The target was YneQ, a protein from Bacillales: MAFGIKKEELNLWKAVVASGEVALLTHYWYDERFPQYNTVTKAGCSNRQKLIRWGKSHGLKEEWLHERECFPHFDLIGKQEEEIVQIERKSNNAVLINGIK

The starting binder was an antibody Fv: VH: EVQLQESGPSLVKPSQTLSLTCSVTGDSITHENYSWIRKFPGNKLEYMGYINENGGTYYHPSLKSRISITRDTSKNQYYLQLNSVTTEDTATYYCARGGFDYWGQGTSVTVSS VL: DIVLTQSPATLSVTPGDSVSLSCRASQSVDYFLHWYQQKSHESPRLLIKYALVQVSGIPSRFSGSGSGTDFTLSINSVETEDFGMYFCQQTRNNPHTFGGGTKLEIK

The predicted pose of the binder on its target:
């Protein structure tokens, strides 16, 4: 279950993603299967091929892509989330909307 | 990471064509929009146009009759041609990637007889 | 064309002061407003993108606020390396346009 998203952050994420940039939005999340993790990061982009290229650079497989609601995106959790977010803090390849993680 | 470098003449005579090259390293020019921007004396910036991932172009309406932006994907370079220059085209010319997070160093071009 | 009006044209401050630079758009640009610093003989340096997002490697004393037509770049506790020109740019509509700049100078 996702919670704790500020309206402004979600609106910004949607605008950036719609513009064809890869954007990361982190929010609080709980799943009984993974009680040690408390966040999920959505990485989205309206340009599907750009998102696939970005994902491959982080070891993400194309088949993990979610296609719901307007924009393709990856949902990242756990160690993979942590590693990708830290890499992107040091680069300009994606737009990090917030700094929760 | 991504680097951009402008090259071309620093002096061009009126009525001639200004030709500049932007060399890009660190990513393919087919993965983003790539732009030309110029800065006039007096610190006024003008967006000139771009070439997109598929080779399509956009030009500022005031330049549309005189400007051409092209590319060579095998060299990972893109180009500016500006025809029929006048002294009003004297500026520093920059190439930049679509998110404008990477800019070249700029090349100063003077149009003078 | 969307006109961006920056104010003030010049801002004279002492290191340690906190300042705000204004950019106003002639019509809504949503979040598609970006802030640059440019020092003499250098290329523009992107500070804030999409009105609110700090660029990687930019000091935390720089922050952006606003959406739509009214935008602010804030510098908390100006340092000596911060003096120079500041430009806003919109990318909502073609042609992308820049503001006229604010010169931040030492008092």
């Amino acid at each position: 279950m996702a919670f704790g998203i500020k309206k402004e952050e979600l609106n910004l994420w949607k605008a950036v993603v719609a513009s064809g940039e890869v954007a990361l939005l982190t929010h609080y999340w709980y799943d009984e299967r993974f009680p040690q993790y408390n966040t999920v990061t959505k990485a989205g982009c309206s340009n599907r091929q750009k998102l696939i290229r970005w994902g491959k650079s982080h070891g993400l497989k194309e088949e993990w892509l979610h296609e719901r609601e307007c924009f393709p995106h990856f949902d990242l959790i756990g160690k993979q989330e942590e590693e990708i977010v830290q890499i992107e803090r040091k680069s300009n390849n994606a737009v990090l909307i917030n700094g929760i993680k | 990471e991504v680097q951009l470098q402008e090259s071309g003449p620093s002096l061009v005579k009126p009525s001639q064509t200004l030709s500049l090259t932007c060399s890009v390293t660190g990513d393919s020019i087919t993965h983003e929009n790539y732009s030309w921007i110029r800065k006039f004396p007096g610190n006024k910036l003008e967006y000139m146009g771009y070439i997109n991932e598929n080779g399509g172009t956009y030009y500022h309406p005031s330049l549309k009759s005189r400007i051409s932006i092209t590319r060579d994907t095998s060299k990972n370079q893109y180009y500016l041609q500006l025809n029929s220059v006048t002294t009003e085209d004297t500026a520093t010319y920059y190439c930049a990637r679509g998110g404008f997070d990477y800019w070249g160093q700029g090349t100063s071009v003077t149009v003078s007889s | 064309d969307i006109v961006l009006t920056q104010s003030p044209a010049t801002l004279s401050v002492t290191p340690g002061d906190s300042v705000s630079l204004s950019c106003r758009a002639s019509q809504s640009v949503d979040y598609f407003l970006h802030w640059y610093q440019q020092k003499s003989h250098e290329s523009p340096r992107l500070l804030i993108k999409y009105a609110l997002v700090q660029v990687s490697g930019i000091p935390s004393r720089f922050s952006g606020s606003g959406s739509g037509t009214d935008f602010t770049l804030s510098i908390n506790s100006v340092e000596t390396e911060d003096f120079g020109m500041y430009f806003c740019q919109q990318t909502r509509n073609n042609p992308h346009t820049f503001g006229g700049g604010t010169k931040l100078e030492i008092k």

The site comprised helical target residues (Glu8, Asn11, Leu12, Ala15, Val16, Ser19, Lys50, Arg53, Arg89, Lys90) and loop residues (Gly20, Glu21, Asn47, Ser91, Asn92, Ala94, Val95, Leu96). Binder residues are marked VH or VL and numbered sequentially along each chain; unmarked residues belong to the target. All structures and binding effects were computed, and none was measured. Each trial was compared with the parent sequence, the best design up to that point.

In the first trial, VL Tyr50→Leu in CDR-L2 was predicted to weaken binding greatly. The tyrosine had rested against Val16 and Val95, whereas the variant could not be placed reliably on the target. Leucine is hydrophobic too, but perhaps too short to bridge these valines.

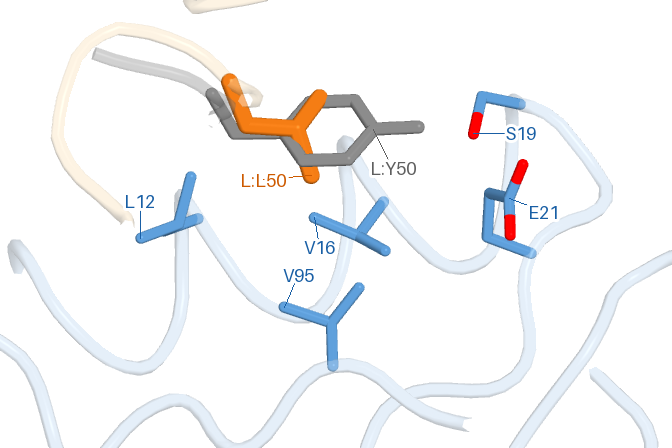
VL Tyr50→Leu near Val16 and Val95, with the old side chain gray, the new one orange and target residues blue. Only one of the repeated predictions is pictured each time, with dashes for its possible hydrogen bonds; the text follows the consensus of the predictions, so the two can differ.

With VL Tyr31→Phe and VL Tyr50→Met together, predicted affinity fell. In CDR-L1, VL Phe31 kept the tyrosine's contact with Leu12 but lost Asn11, while VL Met50 touched Ala15 and Val16 without reaching Val95. Either loss could have mattered.

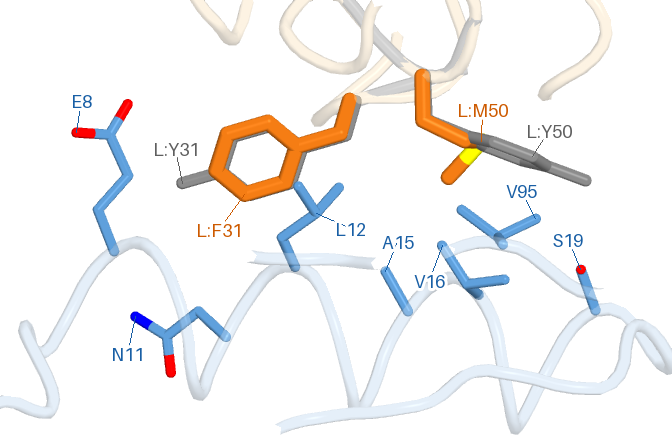
VL Tyr31→Phe and VL Tyr50→Met with Asn11, Leu12, Ala15, Val16 and Val95.

VL Tyr31→Arg underperformed in silico by a wide margin. The tyrosine had lain against Asn11 and Leu12, and no dependable complex emerged without it. A flexible, charged chain was probably a poor cover for the leucine.

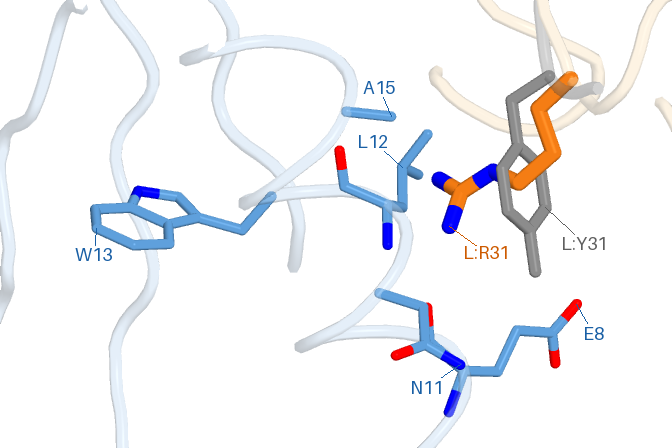
VL Tyr31→Arg, overlaid on the parent's pose, beside Asn11 and Leu12.

Combining VL Asp30→Asn with VL Leu52→Phe was predicted to impair binding. VL Asn30 only grazed Ala15, where the aspartate had made no stable contact. VL Phe52 retained Leu12 but lost the leucine's contact with Glu8, and VL Tyr50 now also reached Leu12. The bulkier ring may have fitted less well, although its effect was not isolated.

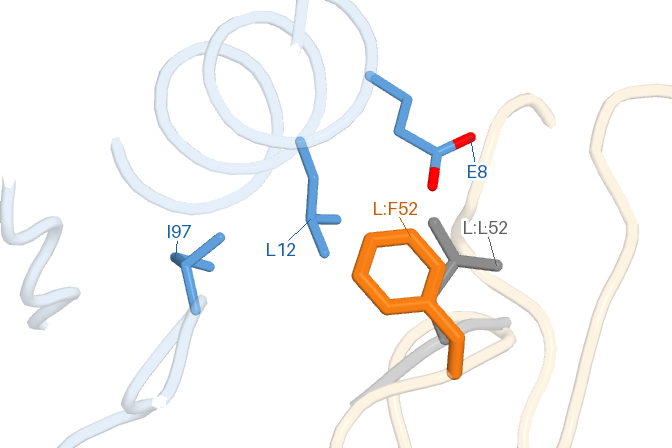
VL Leu52→Phe beside Glu8 and Leu12.

The CDR-H3 pair VH Arg97→Asp and VH Tyr102→Leu also lowered predicted affinity. Both original residues had brushed Asn92, the arginine also Asn93, and neither replacement engaged the target. Such faint contacts explain little, so a change in the loop's shape or charge may have contributed.

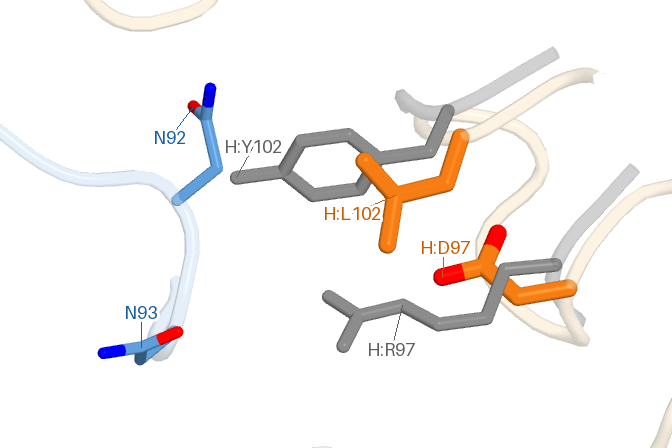
VH Arg97→Asp and VH Tyr102→Leu near Asn92 and Asn93.

When VL Tyr31→Arg was paired with VL Ser56→Thr, predicted affinity fell sharply. The serine had hydrogen-bonded to the Arg89 backbone and touched Lys90, but the variant's placement was too uncertain to read new contacts. The arginine alone had caused a similar fall, so little could be learned about threonine.

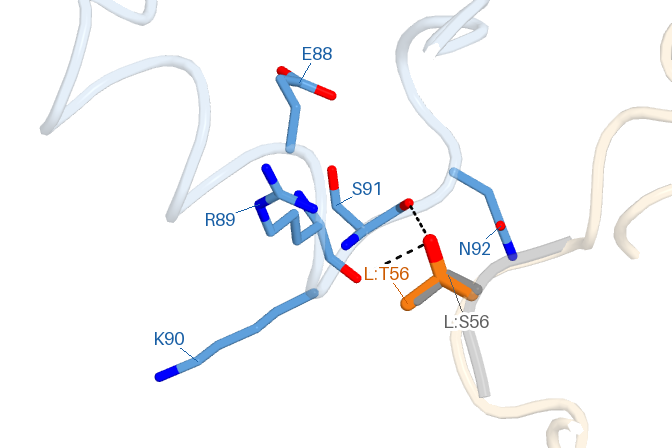
VL Ser56→Thr near Arg89 and Lys90.

VH Gly98→Lys with VH Asp101→His, both in CDR-H3, outperformed the parent sequence in silico. The glycine had made no lasting contact, whereas the lysine hydrogen-bonded to the Ser19 backbone. The histidine kept the aspartate's contact with Asn92 and added a hydrogen bond to it. Both side chains can donate hydrogen bonds, which plausibly suited these polar partners, but their contributions were not separated. Both substitutions entered the parent sequence.

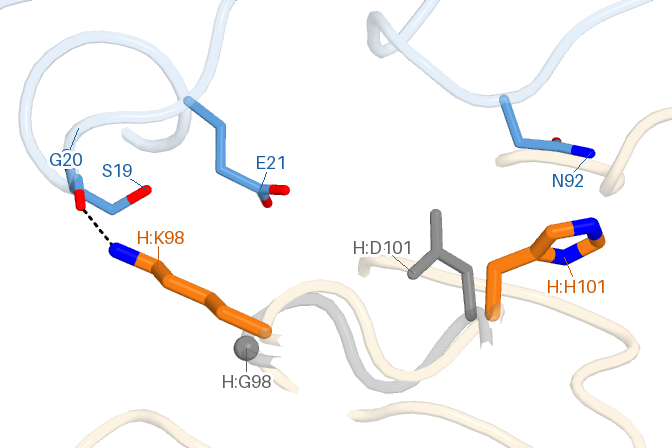
VH Gly98→Lys and VH Asp101→His with Ser19, Glu21 and Asn92.

VL Phe32→Tyr with VL Val53→Gly left predicted affinity about the same. The phenylalanine had touched Ala15 and Ser19; the tyrosine stayed against Ala15 and hydrogen-bonded to its backbone. Glycine gave up the valine's contact with Val95, while VL Tyr31 gained Ala15 and VL Tyr50 gained Ser19. Gains and losses may have cancelled, and the pair was not kept.

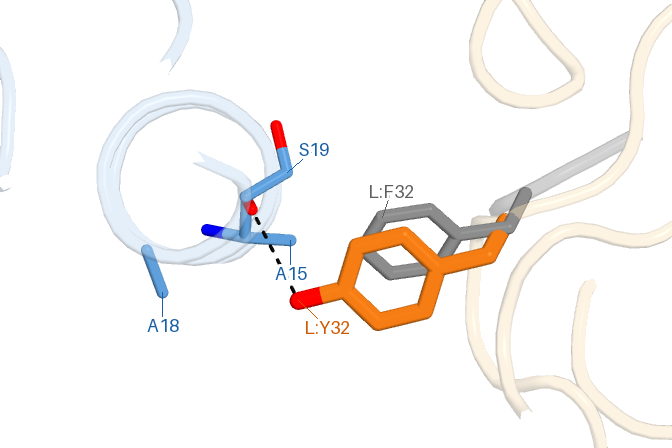
VL Phe32→Tyr near Ala15 and Ser19.

VH Glu32→Asp and VH His101→Val together performed much like the parent sequence in silico and were not retained. In CDR-H1, the shorter acid preserved the salt bridge to Lys50 without the glutamate's close approach to the like-charged Glu21. Valine still touched Asn92 but could not hydrogen-bond to it. Either that bond was dispensable or reduced repulsion offset its loss.

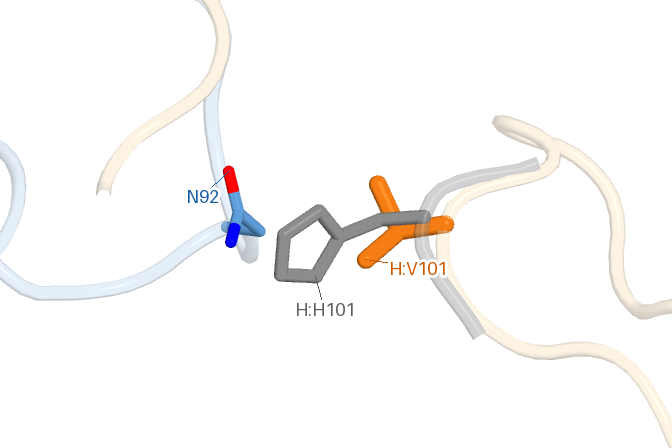
VH His101→Val beside Asn92.

Predicted affinity was also essentially unchanged by VL Phe32→Met with VL Tyr50→Trp, so the parent sequence stood. Methionine lost the contacts with Ala15 and Ser19. In this parent, VL Tyr50 had touched Val16, Val95 and Glu21, hydrogen-bonding to the last. Tryptophan gave up Glu21 but kept both valines and spread over Leu12, Ala15 and Ser19, suggesting that another broad aromatic ring could serve here.

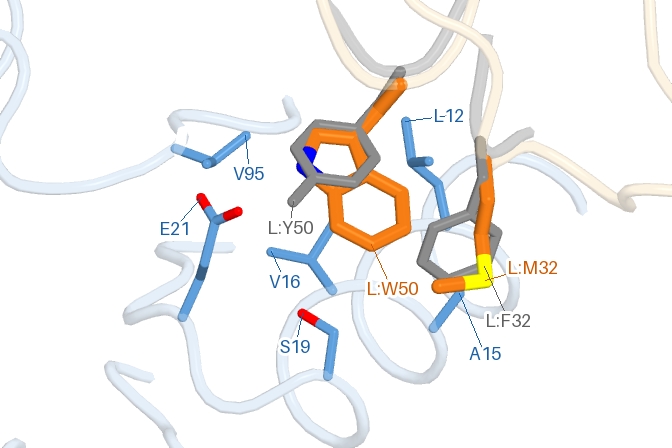
VL Phe32→Met and VL Tyr50→Trp with Leu12, Ala15, Val16, Ser19, Glu21 and Val95.

VL Tyr50→Arg was predicted to impair binding severely. Arginine could in principle pair with Glu21, yet the variant found no convincing position on the target. Covering Val16 and Val95 with a ring probably mattered more than matching the nearby charge.

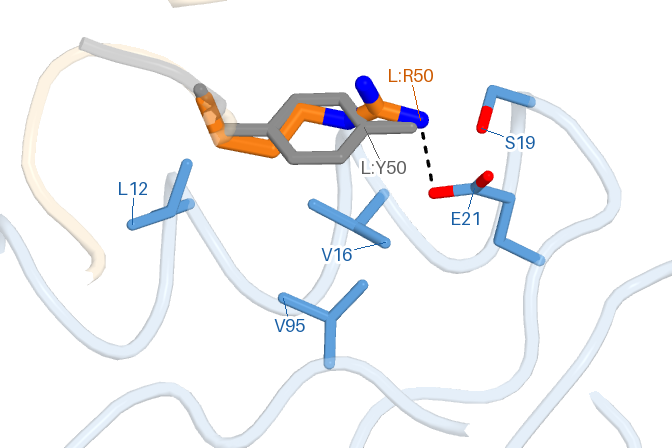
VL Tyr50→Arg near Val16, Glu21 and Val95.

The combination of VH His31→Glu and VL Tyr31→His underperformed in silico. In CDR-H1, the glutamate kept the histidine's contact with Arg53 and added a salt bridge and a backbone hydrogen bond. However, VL His31 touched only Leu12, where this parent's tyrosine had also reached Glu8, and VL Leu52 lost Glu8 too. The VL losses may have outweighed the new charge pair, though neither substitution was tested alone.

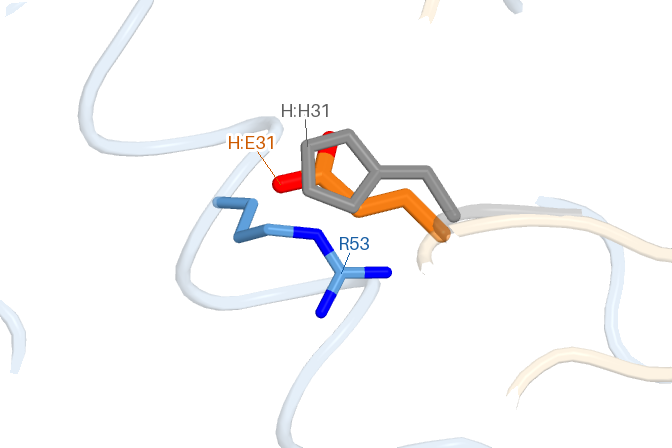
VH His31→Glu beside Arg53.

VL Phe32→Leu was predicted to strengthen binding. Leucine held on to Ala15 and released Ser19, while neighbouring VL Tyr31 traded Glu8 for Asn11. These contacts do not clearly explain the gain, although a compact, branched side chain may have let CDR-L1 settle better against the helix. The substitution was carried into the parent sequence.

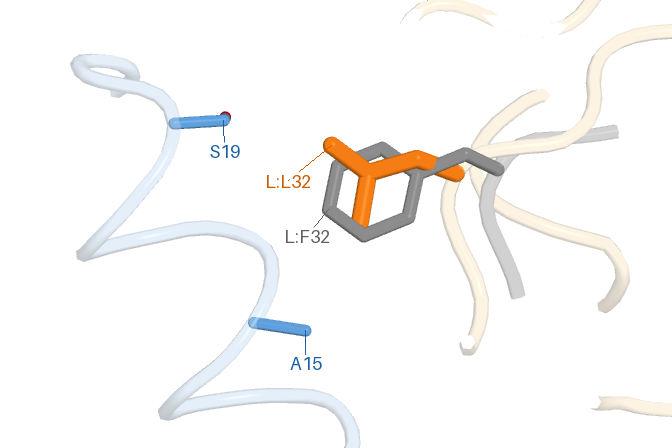
VL Phe32→Leu near Ala15 and Ser19.

VH Glu53→Asp in CDR-H2 had little effect on predicted affinity and was not adopted. The shorter side chain kept the hydrogen bond to Asn47 but lost the salt bridge to Arg53, which therefore seemed to contribute little.

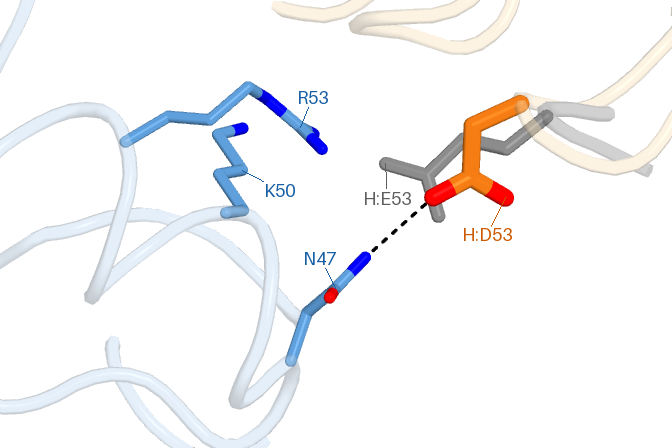
VH Glu53→Asp with Asn47, Lys50 and Arg53.

With VL Tyr31→Leu, predicted affinity fell. The tyrosine had spanned Asn11, Leu12 and Ala15, whereas leucine reached only Leu12. The framework residue VL Lys49 also left Val95 and formed a salt bridge with Glu21. As with the earlier replacements, tyrosine's combination of reach, ring and hydroxyl appeared hard to match.

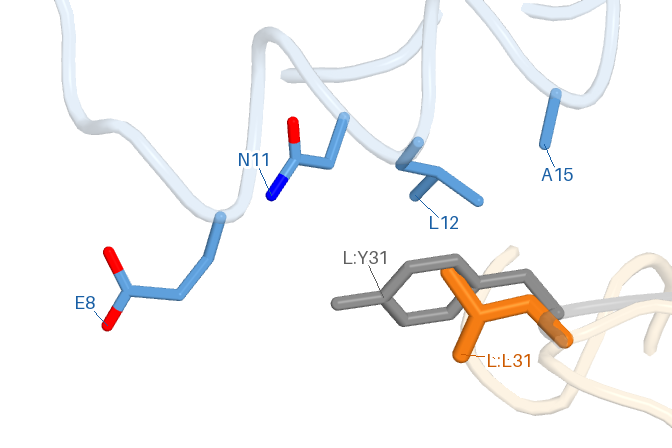
VL Tyr31→Leu beside Asn11, Leu12 and Ala15.

The best design overall carried VH Gly98→Lys, VH Asp101→His and VL Phe32→Leu. It far outperformed the starting Fv in silico, and its interface was predicted with confidence: VH: EVQLQESGPSLVKPSQTLSLTCSVTGDSITHENYSWIRKFPGNKLEYMGYINENGGTYYHPSLKSRISITRDTSKNQYYLQLNSVTTEDTATYYCARKGFHYWGQGTSVTVSS VL: DIVLTQSPATLSVTPGDSVSLSCRASQSVDYLLHWYQQKSHESPRLLIKYALVQVSGIPSRFSGSGSGTDFTLSINSVETEDFGMYFCQQTRNNPHTFGGGTKLEIK

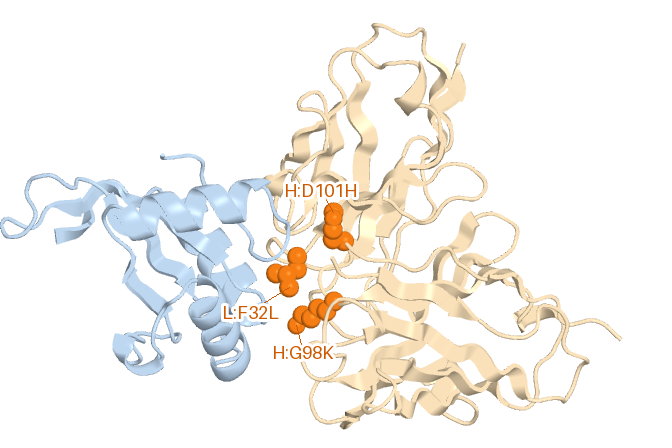
The final complex, with the target pale blue, the binder pale orange and side chains that differ from the start as orange spheres.

Against YneQ, the predictions favor a binder that covers Leu12, Ala15, Val16 and Val95 with aromatic and aliphatic side chains. They favor tyrosine at VL 31, a large aromatic at VL 50 (tyrosine, or possibly tryptophan) and leucine over phenylalanine at VL 32. VL Leu52, VL Lys49 and VL Val53 completed this modelled surface.

Around it, the predictions favor polar partners: VH Lys98 for the Ser19 backbone together with VH His101 for Asn92, although the histidine may be replaceable. Either acid appeared to serve at VH 32, facing Lys50, and at VH 53, facing Asn47. VH His31 against Arg53 and VL Ser56 against the Arg89 backbone persisted, but were never tested alone. The clearest substitutions to avoid, by these predictions, are arginine or leucine at VL 31 or VL 50, and stripping VH Arg97 and VH Tyr102 together was also unfavorable.